User: The target is an exonuclease domain-containing protein from Nitrincola: MLIIDIEASGLHPDHSYPIEVGIYNAAKPDSSFSFLIQPHADWSYWDECAEEIHGISRTDLETDGITIETACDRLNHYIRLHSPEQPSVISDAPDFDFMWLRCLFNAAGQRMQFKVAGIDSVLEASRQATLFGELERQEMPHRALADARIIGEILQGYLIQR

The starting nanobody, numbered sequentially like the target, is: QVQLVESGGGLVQPGGSLRLSCAASGFTFSSYFMTWVRQAPGKGPEWIATITTRGITYYADSTKGRFTISRDNAKNTLYLQMTSLKPEDTALYYCARSSRPHSPKGAFVYRGPGTQVTVSS

Here is the predicted structure of the unmutated complex.
């Protein structure tokens, strides 16, 4: 089970872009990873309110970020390797995470070789409400891997129950 | 339990106006970012506008200057004021709550059934 979480430059539906991606692998937690993304030259939108939440600066992205091409290669390779039959990742906000992933892959000129699924794809609706209630009570760090780990650990607990 | 119920949709001529409402219950409304989304037949969902817990607003380019998102925390109600409506605004409009308090991230799991807006001569 692979969980994805994404931090973005802001909330603008047309101009926000991904700045951090985290993948939590519940089956192999030590292989979980995250990276910052060096922005594409056309990626200029920056929301200071979003920066207050995630704590990532433009300088951090330029200093420590990987290229968009490397980001896409790593995501496609890792997800296909660890989810080979139906390459997919689970998100608690799949429409937003898909939007930001599409932005990334389009900018790199690469094909996204996996699907983004919601919690609704793996958990019955009545249990979803309880799960999201538990997520609401968490102190999320607002950093991609740390958030993905919390989501994944909680979801795994629900999937073990019968 | 979280409930979101939209109203105010209908048939309107191009250039007309509508005000959509979203009644919220089952959660602390003032603690969450709220979003309007629309979906036209045969198309994916389109993120229209978001309002933060502090009242800061964000708009898609396609609707900026014509649509206004607002909230009344005392009434647990989200609004979308639409003006200068165009045929391309025809869609099912629904409100969605973010999945996390005080965060821009949302999940469409917490959304209403939507209200239809049809802009036609």
């Amino acid at each position: 089970m692979l969980i994805i979480d994404i931090e973005a430059s802001g909330l603008h539906p047309d101009h926000s872009y991904p700045i951090e991606v985290g993948i939590y692998n519940a089956a192999k937690p030590d292989s979980s990873f995250s990276f910052l993304i060096q922005p594409h030259a056309d990626w200029s939108y920056w929301d200071e309110c979003a920066e207050e939440i995630h704590g990532i600066s433009r300088t951090d992205l330029e200093t420590d970020g990987i290229t968009i091409e490397t980001a896409c290669d790593r995501l496609n390779h890792y997800i296909r390797l660890h989810s080979p039959e139906q390459p997919s990742v689970i998100s608690d906000a799949p429409d937003f995470d898909f939007m930001w992933l599409r932005c990334l892959f389009n900018a790199a000129g690469q094909r996204m070789q996996f699907k983004v699924a919601g919690i609704d794809s793996v958990l019955e609706a009545s249990r979803q409400a309880t799960l999201f209630g538990e997520l609401e009570r968490q102190e999320m760090p607002h950093r991609a891997l740390a958030d993905a780990r919390i989501i994944g650990e909680i979801l795994q607990g629900y999937l073990i129950q019968r | 339990q979280v409930q979101l119920v939209e109203s105010g949709g209908g048939l309107v001529q191009p250039g007309g106006s509508l005000r959509l409402s979203c009644a919220a219950s089952g959660f602390t409304f003032s603690s969450y970012f709220m979003t309007w989304v629309r979906q036209a037949p045969g198309k994916g969902p389109e993120w229209i506008a978001t309002i933060t817990t502090r009242g800061i607003t964000y708009y898609a380019d396609s609707t900026k200057g014509r649509f206004t998102i607002s909230r009344d925390n005392a009434k647990n109600t989200l609004y979308l004021q639409m003006t200068s409506l165009k045929p391309e605004d025809t869609a099912l409009y629904y409100c969605a709550r973010s999945s996390r308090p005080h965060s821009p991230k949302g999940a469409f799991v917490y959304r209403g059934p939507g209200t239809q807006v049809t802009v036609s001569s």

Advisor: Every structure and outcome here comes from computational prediction, not from laboratory measurement.

User: What does R100H do in the binder's CDR3?

Advisor: Predicted binding is essentially unchanged, so Arg100 stays. Arginine forms salt bridges with target Asp5, Asp92 and Asp147. Histidine instead hydrogen-bonds to the backbone of target Leu135 and rests against Leu135, Glu136 and Met140, which may offset the lost bridges.

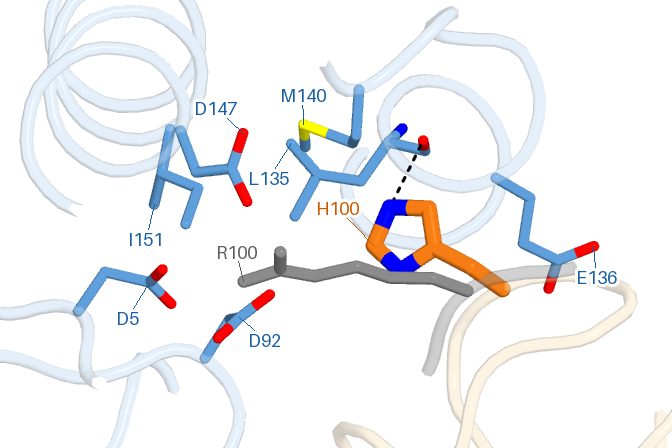
R100H is shown near target Asp5, Asp92, Leu135 and Asp147, with the old side chain gray, the new one orange and target residues blue. These views use one predicted model apiece and draw its polar contacts as dashes; the discussion ignores those that don't recur across predictions.

User: What about S99T next door?

Advisor: This swap is computed to be favorable and enters the working design. Ser99 hydrogen-bonds to target Asp92 and touches Phe132. Threonine keeps only the Phe132 contact in this model, while binder Tyr110 gains a hydrogen bond to target Glu136. The extra methyl group may suit the aromatic neighbor.

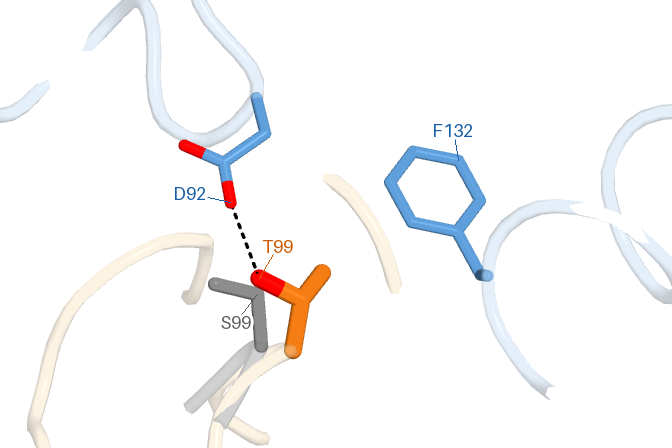
S99T is shown with target Asp92 and Phe132.

User: And Y32F in CDR1?

Advisor: The variant is predicted to bind far more weakly than the working design. Tyr32 lies against target Glu136 and hydrogen-bonds to it. Phenylalanine lacks the hydroxyl, and no reliable bound arrangement emerges, suggesting that the bond matters in this setting.

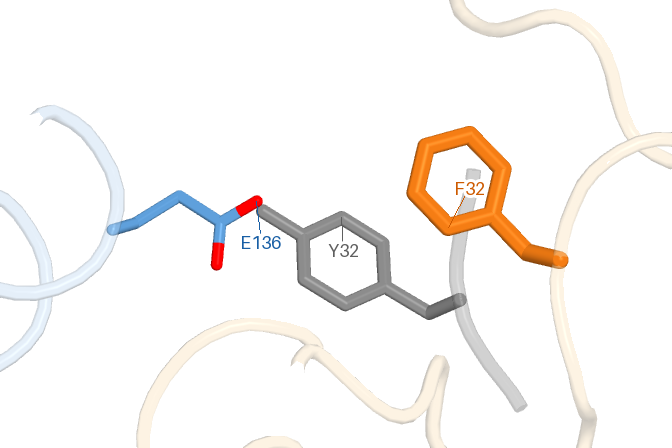
Y32F is shown beside target Glu136.

User: How does P104W in CDR3 fare?

Advisor: It is expected to give a weaker binder. Pro104 nestles against target Leu11 and Phe96, whereas the tryptophan variant cannot be placed with confidence. A bulky ring may crowd this patch, or the loop may need proline's rigidity.

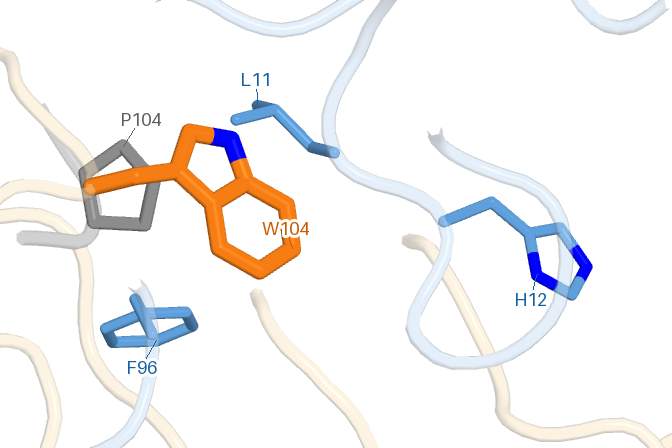
P104W is overlaid on the earlier design's pose, near target Leu11, His12 and Phe96.

User: What happens with K105E?

Advisor: The charge reversal is computed to be unfavorable. Lys105 in CDR3 forms salt bridges with target Asp5 and Asp97, hydrogen-bonds to the Ile6 backbone, and touches Ala93 and Trp100. The variant's placement is uncertain, but those aspartates would plausibly repel glutamate.

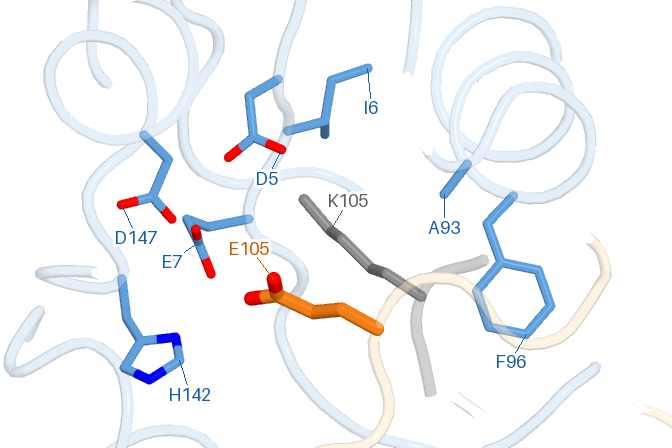
K105E is shown among target residues including Asp5, Ile6 and Ala93.

User: What does T52F do in CDR2?

Advisor: The nanobody is predicted to bind more weakly. Thr52 only grazes target Leu11, and with phenylalanine the model finds no dependable pose. So slight a contact explains little, though there may be no room for a ring.

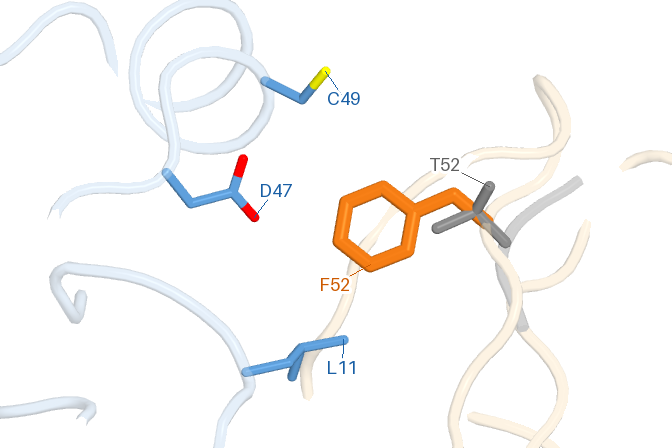
T52F is shown with target Leu11, Asp47 and Cys49.

User: How does R100N compare with the working design?

Advisor: It is expected to be a much weaker binder. Asparagine cannot form arginine's salt bridges with target Asp5, Asp92 and Asp147, and the modelled complex becomes unreliable. Since histidine is tolerated, lost charge is probably only part of the reason: asparagine may also fail to make substitute contacts.

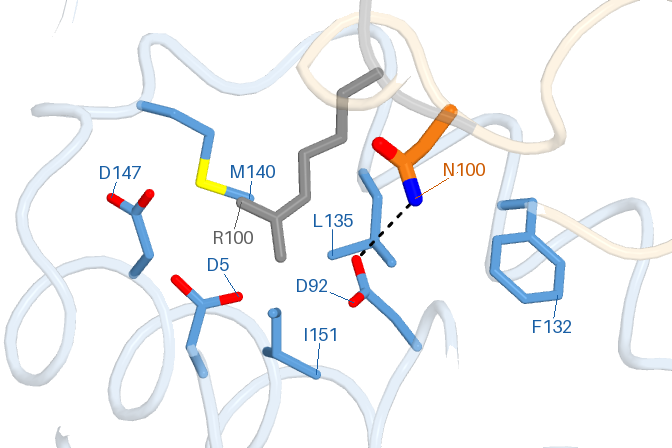
R100N is shown near target Asp5, Asp92, Met140 and Asp147.

User: And Y58F in CDR2?

Advisor: This swap is computed to be strongly unfavorable. Tyr58 sits against target Leu11 and Asp47 and hydrogen-bonds to the latter. Removing only the hydroxyl leaves no convincing pose, which points to that bond as an anchor.

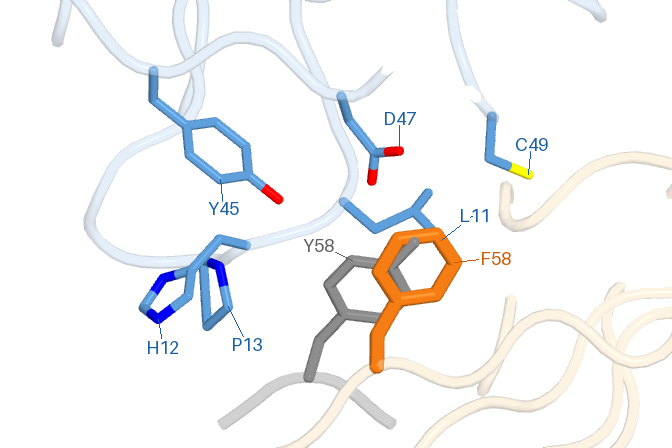
Y58F is shown with target residues including Leu11 and Asp47.

User: What comes of S98G in CDR3?

Advisor: The variant is predicted to bind more tightly and becomes the working design. Neither serine nor glycine holds a steady target contact here. Elsewhere, binder Phe33, Trp47 and Phe108 gain contacts with target Ile53, Trp100 and Met99, respectively, while binder Pro104 and Lys105 lose some packing. Glycine's flexibility may let the loop settle differently.

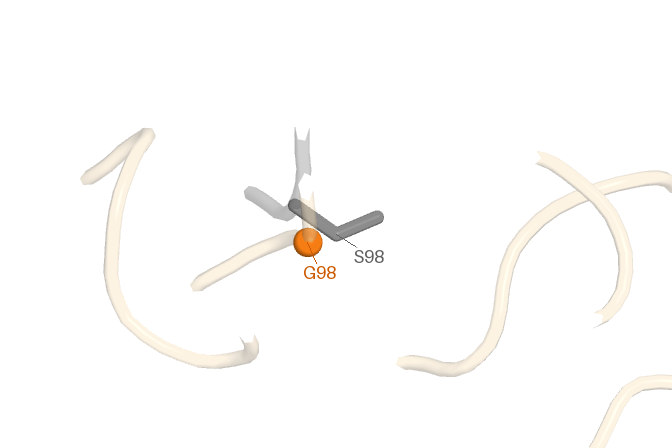
S98G is shown with no target residue close enough to draw.

User: What about G106F, further along that loop?

Advisor: The swap is computed to be neutral, so Gly106 remains. Glycine just brushes target Ala93 and Phe96. Phenylalanine packs against Phe96, but binder Ala107 and Phe108 lose their own contacts with that ring. With other small shifts, the gains and losses seem to cancel.

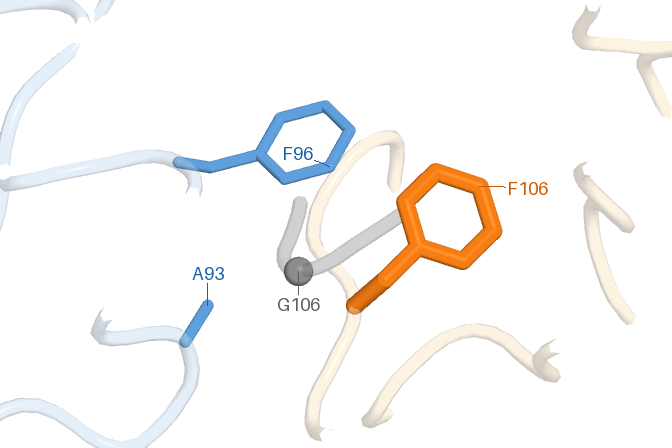
G106F is shown beside target Ala93 and Phe96.

User: How does the Y110I trial turn out?

Advisor: The result is expected to be a stronger binder, and the swap is kept. Tyr110 in CDR3 hydrogen-bonds to target Glu136, while isoleucine has no lasting target contact. The benefit may be indirect, as binder Trp47, Pro104 and Lys105 pick up contacts with target His12, Phe96 and Ala93, respectively, although binder Phe108 and Val109 shed some packing.

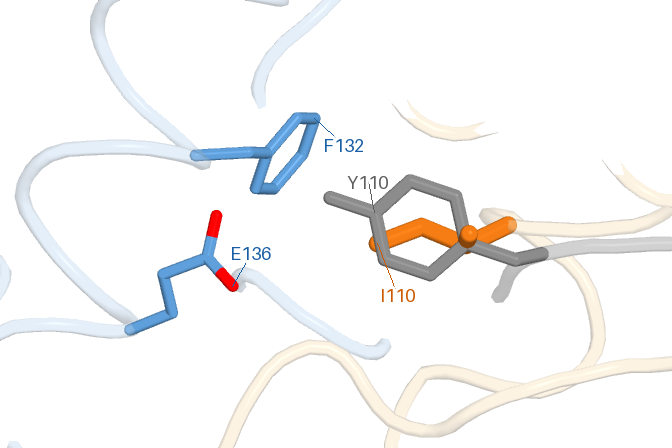
Y110I is shown with target Phe132 and Glu136.

User: What does Y32F do in this working design?

Advisor: Here it is computed to be favorable and is carried forward. Phe32 trades tyrosine's hydrogen bond to target Glu136 for packing against that residue. Binder Ile110 now reaches target Phe132, while framework Trp47 loses contact with target Leu11, Phe96 and Met99. Only S98G and Y110I separate this trial from the earlier Y32F, so one or both apparently make the hydroxyl dispensable.

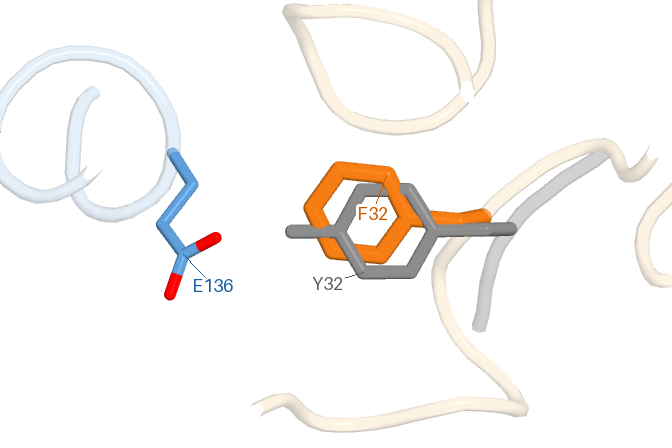
Y32F is shown next to target Glu136.

User: And T99H?

Advisor: That variant is predicted to bind much more weakly. In the working design, Thr99 hydrogen-bonds to target Asp92 and touches Phe132. Histidine touches both but lacks the bond, and binder Lys105 and Ile110 lose contact with target Phe96 and Phe132, respectively. The ring may be too large for this site.

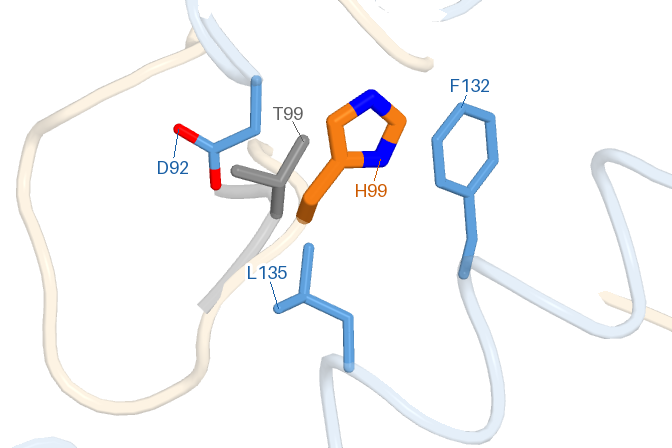
T99H is shown with target Asp92, Phe132 and Leu135.

User: What is the effect of H102F in CDR3?

Advisor: It is predicted to bind about as tightly, so His102 stays. Either ring only skims target Ile53 and His142, which suggests a peripheral position.

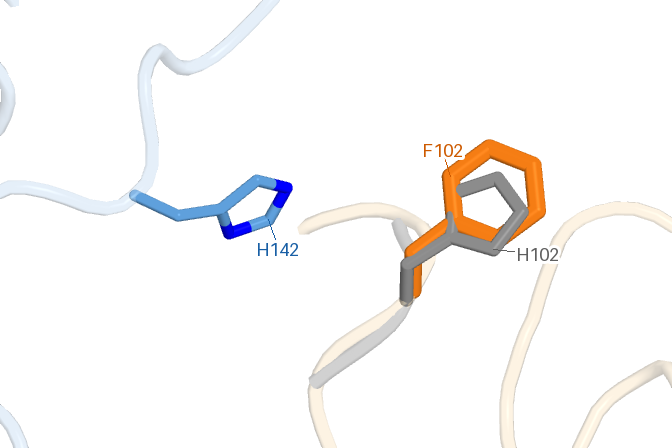
H102F is shown near target His142.

User: What about G106T?

Advisor: A far weaker binder is expected. Threonine presses against target Phe96, which glycine hardly reaches, but binder Lys105 and Ala107 lose that ring. Binder Thr99 also shifts its packing from target Phe132 to Asp92 and Ala93. Because phenylalanine is tolerated, size alone is an unlikely cause; threonine's branching next to the backbone may distort the loop.

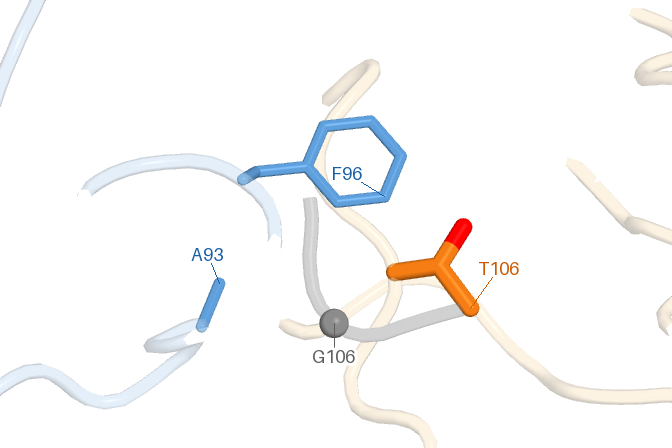
G106T is shown with target Ala93 and Phe96.

User: How does R54K in CDR2 fare?

Advisor: Computed binding hardly changes, and Arg54 is retained. Arginine forms a salt bridge with target Glu52, whereas lysine makes no persistent contact, so that bridge seems to contribute little.

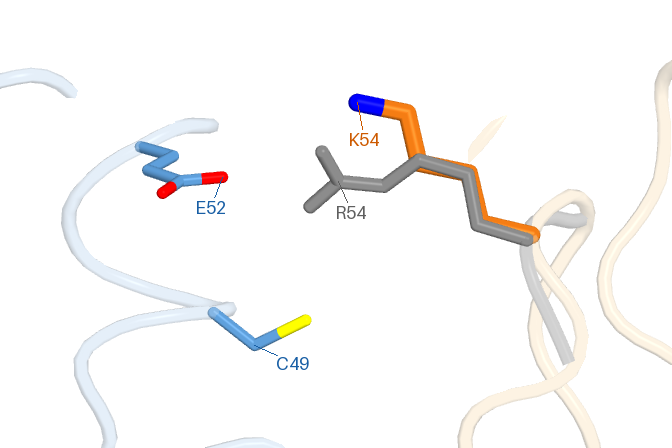
R54K is shown near target Cys49 and Glu52.

User: And T99E?

Advisor: It is computed to be highly unfavorable. Thr99 hydrogen-bonds to target Asp92 and lies against Phe132, while the glutamate variant has no trustworthy pose. A longer, negative side chain probably suffers both crowding and repulsion from Asp92.

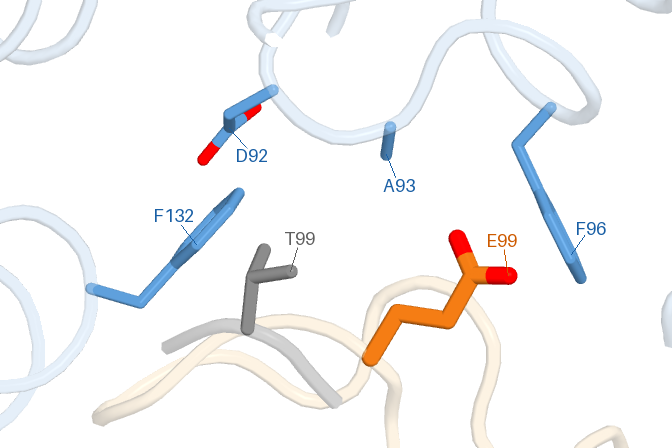
T99E is shown among target Asp92, Ala93, Phe96 and Phe132.

User: Which design is best overall, and what does this target want?

Advisor: The best carries Y32F, S98G, S99T and Y110I, and is predicted to bind far more tightly than the start, with a confidently modelled interface.

Its sequence is: QVQLVESGGGLVQPGGSLRLSCAASGFTFSSFFMTWVRQAPGKGPEWIATITTRGITYYADSTKGRFTISRDNAKNTLYLQMTSLKPEDTALYYCARGTRPHSPKGAFVIRGPGTQVTVSS

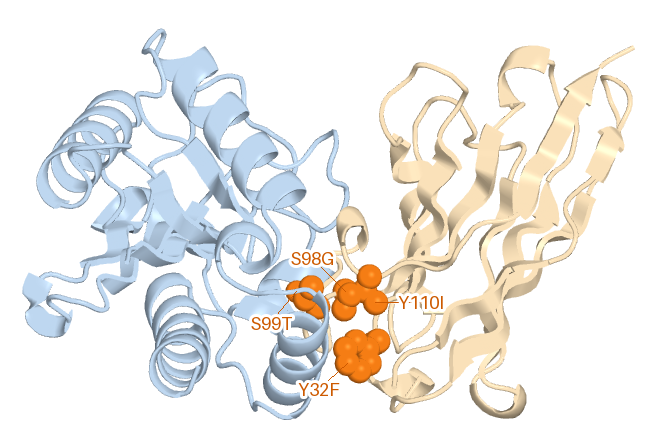
The whole complex is shown with the target pale blue, the binder pale orange and the side chains that differ from the start as orange spheres.

The predictions favor a CDR3 that meets the target's aspartates with positive side chains: Lys105 for Asp5 and Asp97, and Arg100 for Asp5, Asp92 and Asp147, though histidine can serve at 100. They also favor a small hydroxyl-bearing residue at binder position 99, preferably threonine, between target Asp92 and Phe132. Binder Tyr58 supplies a hydroxyl for target Asp47, and compact Pro104 fits against target Leu11.

Binder Gly98 and Ile110 appear to help largely indirectly, and with both present, phenylalanine is preferred at 32 beside target Glu136. On the binder, the predictions argue against glutamate at 99 or 105, large rings at 52, 99 or 104, asparagine at 100, threonine at 106, and removing the hydroxyl at 58.